Changing a minibinder against an Abi-alpha family protein

The binder covers a largely hydrophobic surface of an Abi-alpha family protein from Butyricicoccus, formed by helices and neighboring strands and loops. The target shown may be one domain of that protein. All structures and outcomes here are computed, and none has been confirmed by experiment.

Target sequence: MVKEWMNTPWAQEAHQASLNSLMEAARSGEQVHPAFASMAVELDEIDRVLLDQLREQRIAVLDCCLSRMTRDKTFAGRKEAEHGTEIPLVSHMTMIMPQDGDYEHVQAALDNLQRMNLIAVRMQTESKAPADVANNIYEDIYLLFEQVVERTRQQIVQQHPQYKERSVRLYAGEIVLTALGSRFLRVCKW

Starting binder, 63 residues: MLTREEIEEYMELIYELVKRRLKEYGERNDEDSRRLAREYLRLVGDFARVLFPYVDRILRRFE

The binder meets the target with two helices. Every change is to the binder, and each candidate is built from and compared with the best design so far.

What happens with Arg21 to Pro, Phe47 to Tyr, Arg61 to Tyr and Phe62 to Pro?

Prediction: The calculation strongly disfavors this candidate, which is dropped. No reliable complex emerges. Arg21 had paired with target Asp140, Arg61 had bonded to the target backbone, and both phenylalanines had hydrophobic partners. Prolines may disrupt both helices, though no single change can be blamed.

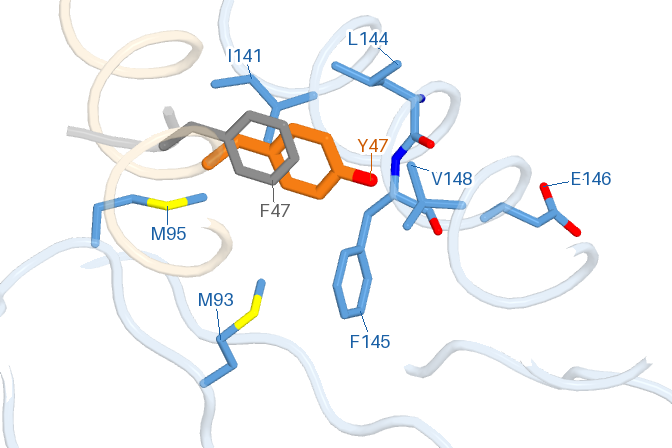
Phe47 to Tyr is overlaid on the earlier pose near target Ile141, Leu144 and Phe145, with the old side chain gray, the new orange and target residues blue. Here and below, any dashes link polar atoms that lie close in one sampled model; only those that persist from model to model count as bonds in the text.

How does the binder fare with Tyr10 to Phe, Leu43 to Ile, Val50 to Asp and Arg57 to Glu?

Prediction: It is a far poorer predicted binder, with no dependable placement, and is set aside. Arg57 had formed a salt bridge with target Glu104, which glutamate could repel. Asp50 would also put charge where valine touched target Met95 and Met97.

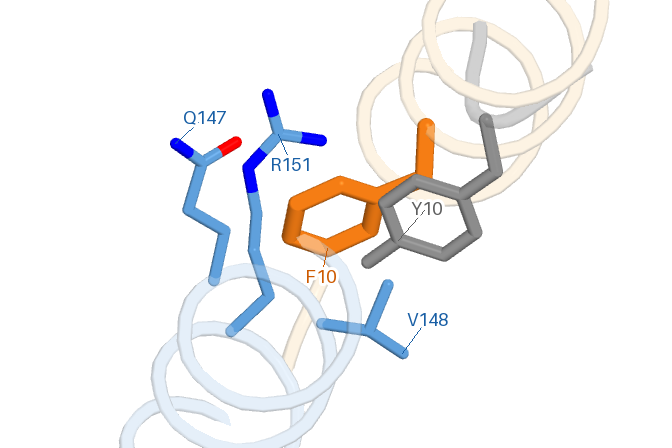
Tyr10 to Phe is overlaid on the earlier pose beside target Val148 and Arg151.

What does Val50 to Gln do alone?

Prediction: The candidate is predicted to bind more tightly and becomes the best design so far. In the second helix, glutamine keeps valine's contact with target Met97 and adds a hydrogen bond to the backbone of target Thr94, while binder Tyr54 loses its own bond there. Its longer, polar side chain probably suits this loop's exposed backbone.

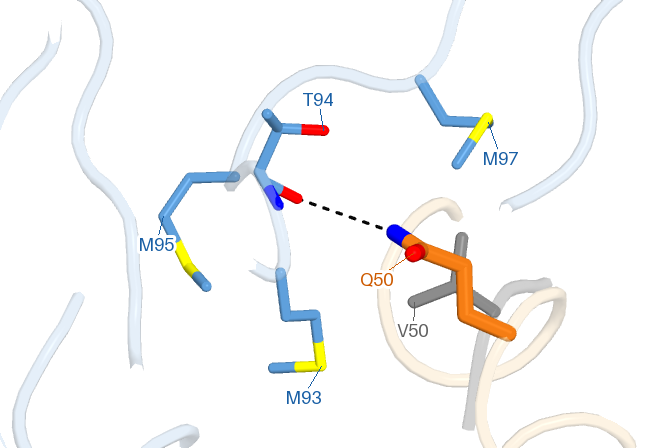
Val50 to Gln is shown with target Met93, Thr94, Met95 and Met97.

What follows from Leu2 to Met, Glu6 to Asp, Phe47 to Leu and Ala48 to Leu?

Prediction: This set outperforms in silico and is carried forward. Asp6 hydrogen-bonds to target Gln155, which glutamate only grazed, and binder Tyr10 gains bonds to target Thr152. Leu47 keeps target Met93, Leu144 and Phe145 but loses Ile141. Positions 2 and 48 have no lasting target contact before or after. The credit cannot be divided.

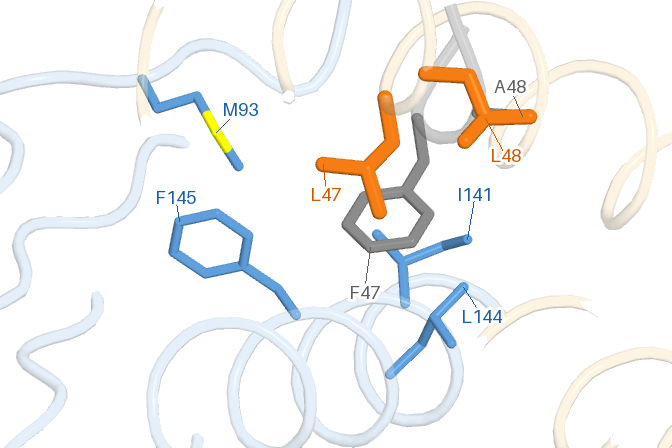
Phe47 to Leu and Ala48 to Leu appear with target Met93, Ile141, Leu144 and Phe145.

How do Tyr10 to Met, Arg57 to Gln and Arg61 to Phe affect the design?

Prediction: They are expected to hurt badly and are discarded. The binder's placement becomes uncertain. Tyr10 had bonded to target Thr152 and Gln155, Arg57 to Glu104, and Arg61 to the backbone of Pro88 and Leu89. Removing these polar links together may explain the result.

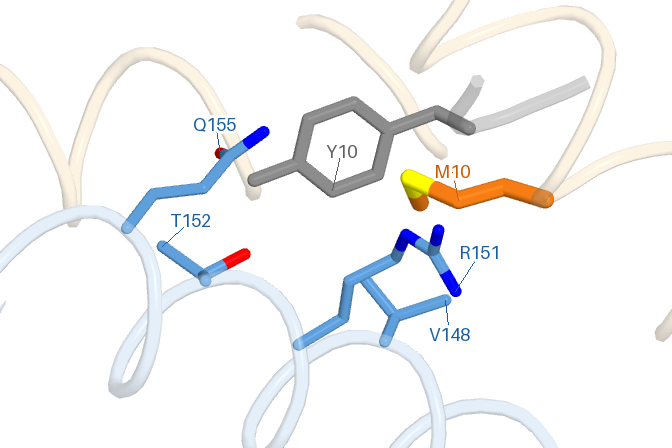
Tyr10 to Met is drawn with target Val148, Arg151, Thr152 and Gln155.

What about Arg21 to His, Tyr40 to Ile and Asp46 to Ile?

Prediction: The candidate underperforms heavily in silico and is not kept. It yields no trustworthy pose. Arg21 and Tyr40 had both met target Asp140, while Asp46 only skimmed the loop around Met97. Histidine, shorter and mostly neutral, is probably a poor salt-bridge partner.

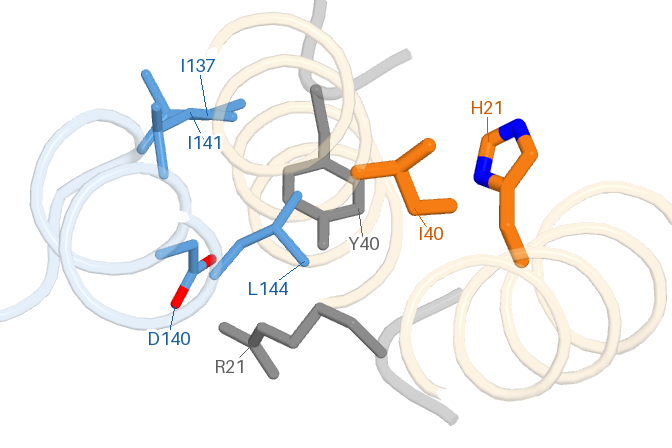
Tyr40 to Ile and Arg21 to His are overlaid on the earlier pose near target Ile137, Asp140 and Ile141.

Does Leu36 to Lys matter?

Prediction: Computed binding is about the same, so Leu36 stays. Either residue merely brushes target Ile137, suggesting that this edge position tolerates charge. Binder Asp6 loses its bond to target Gln155 without evident cost.

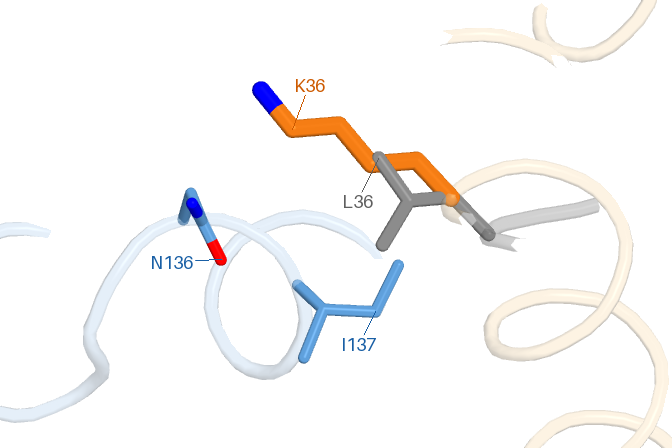
Leu36 to Lys is shown beside target Asn136 and Ile137.

What comes of Tyr15 to Arg, Leu47 to Phe and Tyr54 to Val?

Prediction: The calculation favors this candidate, making it the best design so far. The restored Phe47 regains target Ile141, perhaps filling the hydrophobic patch more fully. Val54 keeps target Met93 and Tyr103 and trades Val90 for Phe145, while position 15 stays off the interface. Binder Tyr40 gains a bond to target Asp140, and Tyr10 loses those to Thr152. No individual effect is isolated.

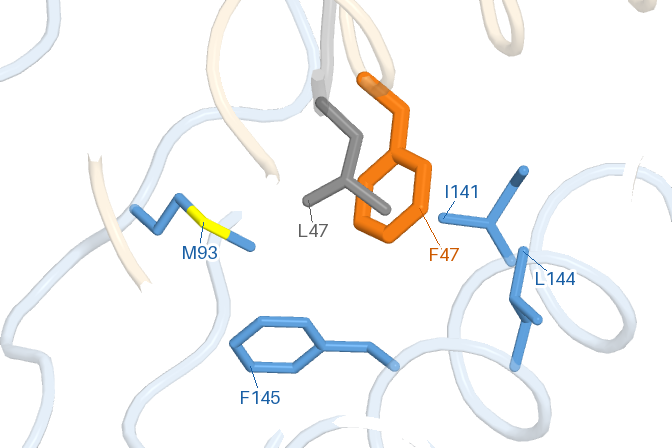
Leu47 to Phe is drawn with target Met93, Ile141, Leu144 and Phe145.

What is the effect of Val44 to Ile?

Prediction: The calculation is essentially indifferent, and valine remains. Valine lightly touches target Ile141, and isoleucine also grazes Leu144. The extra methyl group apparently buries too little surface to matter.

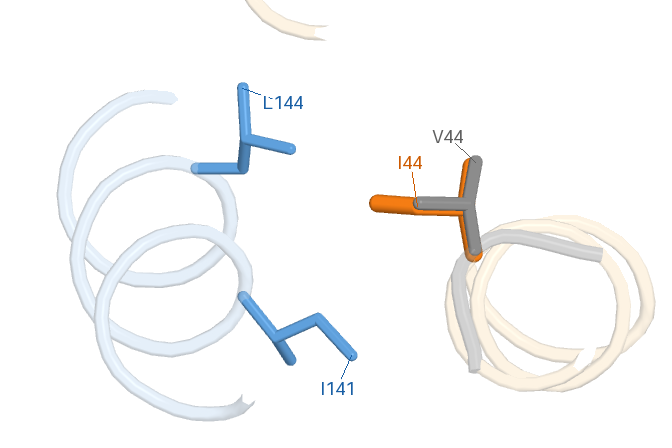
Val44 to Ile appears beside target Ile141 and Leu144.

How does Tyr10 to Asn turn out?

Prediction: The candidate is predicted to bind more weakly, so tyrosine stays. In the first helix, its ring lies against target Val148 and Arg151. Asparagine keeps Val148 and hydrogen-bonds to Arg151, but that bond seems not to replace the ring's broad contact.

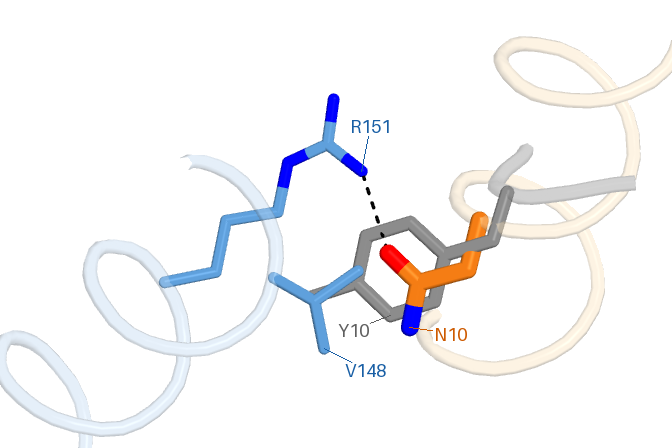
Tyr10 to Asn is shown with target Val148 and Arg151.

What results from Arg42 to Val, Leu43 to Phe and Phe47 to Tyr?

Prediction: This is a much poorer predicted binder and is dropped. Tyr47 leaves target Leu144 and Phe145 for Met95 and Met97, possibly because its hydroxyl suits the hydrophobic patch badly. Phe43 loses target Met95, and Val42 gives up a marginal loop contact, so they may contribute too.

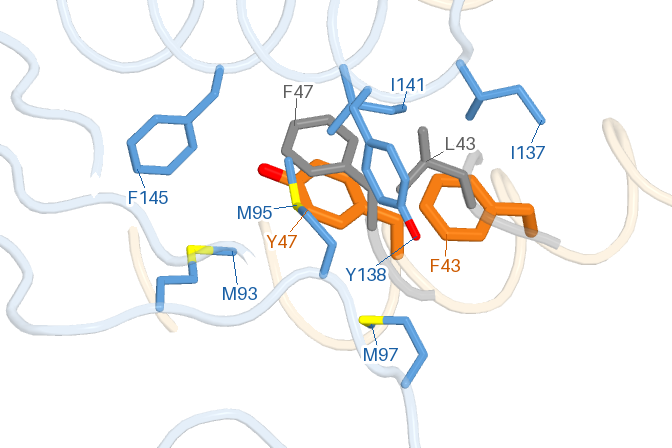
Phe47 to Tyr and Leu43 to Phe appear with target Met93, Met95, Ile137, Tyr138, Ile141 and Phe145.

Where do Tyr10 to Phe, Phe47 to Tyr, Val54 to Pro and Leu59 to Pro lead?

Prediction: The combination is strongly disfavored by the calculation and goes no further. No convincing complex forms. Val54 had touched target Met93, Tyr103 and Phe145, and Leu59 had touched Thr152. Prolines lack the backbone hydrogen that a helix needs and could distort this stretch.

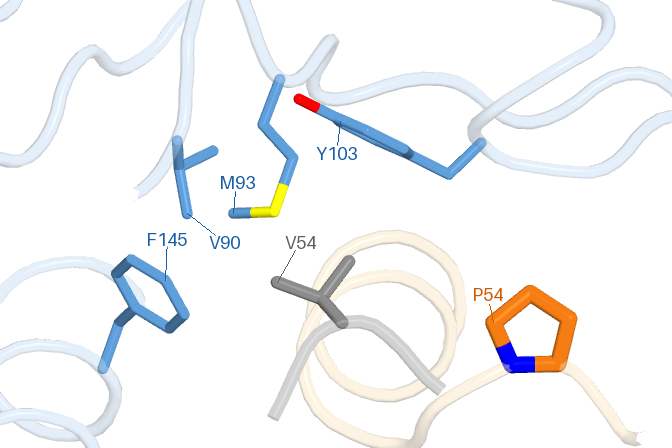
Val54 to Pro is overlaid on the earlier pose near target Val90, Met93, Tyr103 and Phe145.

What happens with Tyr10 to Phe, Leu13 to Phe, Gln50 to Val and Leu51 to Lys?

Prediction: A large loss in binding is expected, and the changes are rejected. The pose is unresolved. Lys51 would place charge where leucine met target Phe145 and Val148, and Val50 cannot make glutamine's bond to target Thr94. The first-helix changes may add to the loss.

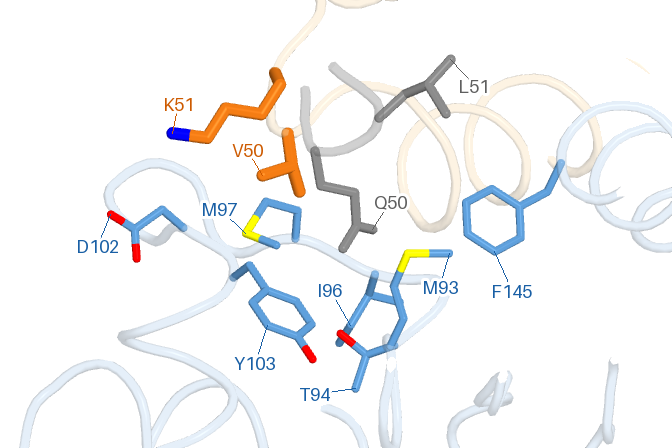
Gln50 to Val and Leu51 to Lys are overlaid on the earlier pose near target Met93, Thr94, Met97 and Phe145.

How does the design respond to Leu17 to Lys, Tyr40 to Phe, Asp46 to Glu and Arg61 to Met?

Prediction: It is predicted to bind far more weakly, so none is kept. Phe40 cannot hydrogen-bond to target Asp140, and Met61 exchanges a bond to the backbone of target Pro88 for contact with Leu89. Lys17 shifts from target Asp140 to Leu144 without forming a salt bridge, while Glu46 retains the bond to Met97's backbone. The lost hydrogen bonds are plausible causes.

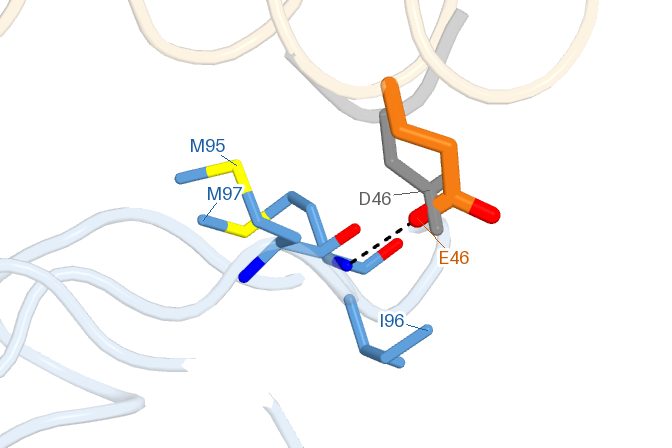
Asp46 to Glu is drawn with target Met95, Ile96 and Met97.

What do Leu17 to Val, Tyr40 to Phe and Val44 to Ala do?

Prediction: They are expected to hurt and are left behind. Val17 still touches target Asp140, and Ala44 still grazes Ile141. Phe40 loses Asp140 and meets Ile141 instead. The missing hydroxyl may matter, as may the smaller neighbors.

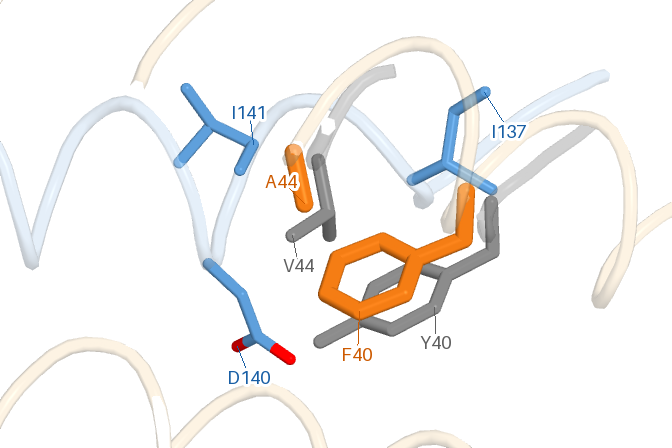
Tyr40 to Phe and Val44 to Ala appear with target Ile137, Asp140 and Ile141.

What about Leu43 to Lys, Asp46 to Glu, Arg49 to Lys and Gln50 to Asn?

Prediction: This candidate underperforms by a wide margin in silico and is discarded. Positions 46, 49 and 50 all lose their hydrogen bonds to the target loop backbone between Thr94 and Gln99. Lys43 keeps target Ile137 but loses Met95, Tyr138 and Ile141. The grip on this loop appears to loosen.

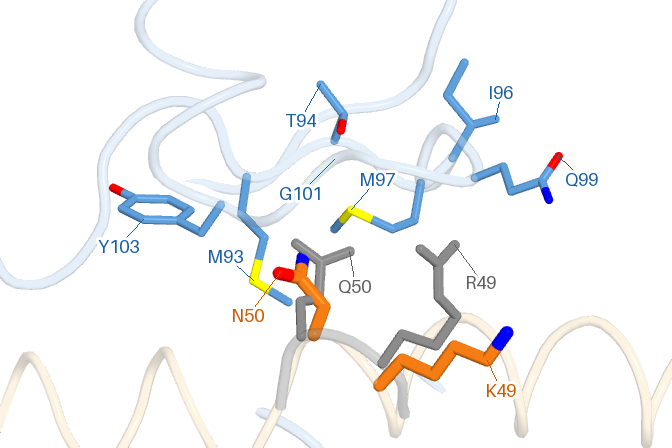
Gln50 to Asn and Arg49 to Lys are shown with target Met93, Thr94, Met97 and Gln99.

What does Ile14 to Tyr do?

Prediction: The result is a better predicted binder, and the change is kept. Isoleucine touched target Leu144, yet tyrosine has no persistent target contact. Binder Arg21 gains target Asn136 and Val44 settles against Ile141, while other contacts disappear. The contacts do not clearly explain the improvement.

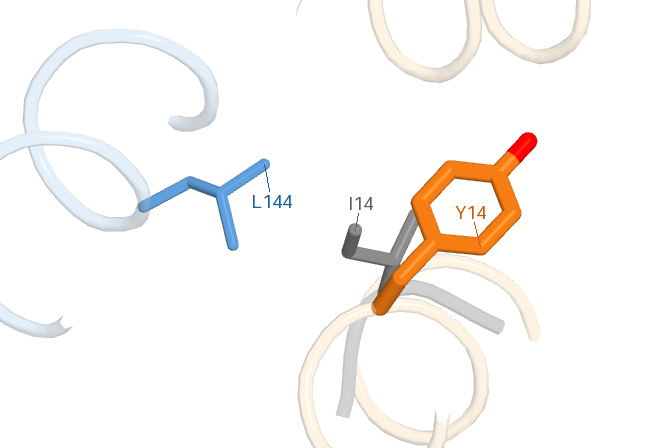
Ile14 to Tyr is drawn beside target Leu144.

That candidate is the best overall, with a confidently modelled interface and far better predicted binding than the start. It carries Leu2 to Met, Glu6 to Asp, Ile14 to Tyr, Tyr15 to Arg, Ala48 to Leu, Val50 to Gln and Tyr54 to Val.

Final sequence: MMTREDIEEYMELYRELVKRRLKEYGERNDEDSRRLAREYLRLVGDFLRQLFPVVDRILRRFE

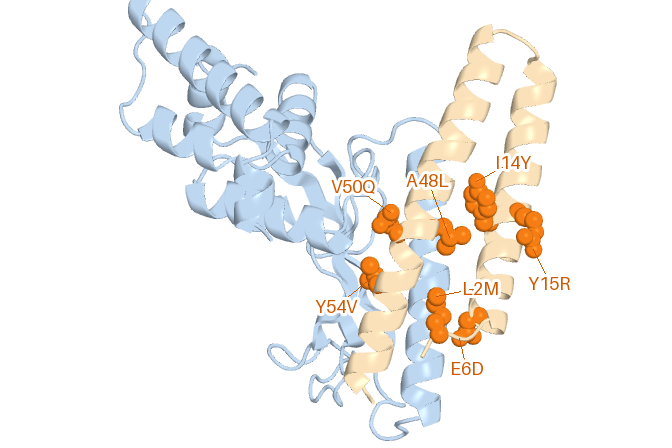
The final complex shows the target pale blue, the binder pale orange and side chains that differ from the start as orange spheres.

The predictions favor a hydrophobic center, with binder Leu43, Phe47 and Leu51 covering target Met93, Ile137, Ile141 and Phe145. Leucine also appears at 47 in a favored candidate. Binder Ile58 and Phe62 extend this surface to target Leu89, and the ring of Tyr10 is preferred over asparagine against target Val148 and Arg151.

Around that center, the predictions favor polar side chains with reach. Binder Gln50 bonds to the target loop backbone, at Gly101 in the final model. Arg21 and Tyr40 engage target Asp140, Arg57 pairs with Glu104, and Arg61 bonds to the backbone of Pro88. Of these, only Gln50 is tested alone.

The calculations lean against helix prolines, charge at 43 or 51, tyrosine at 47 and removal of those polar links, although each warning rests on candidates with several changes.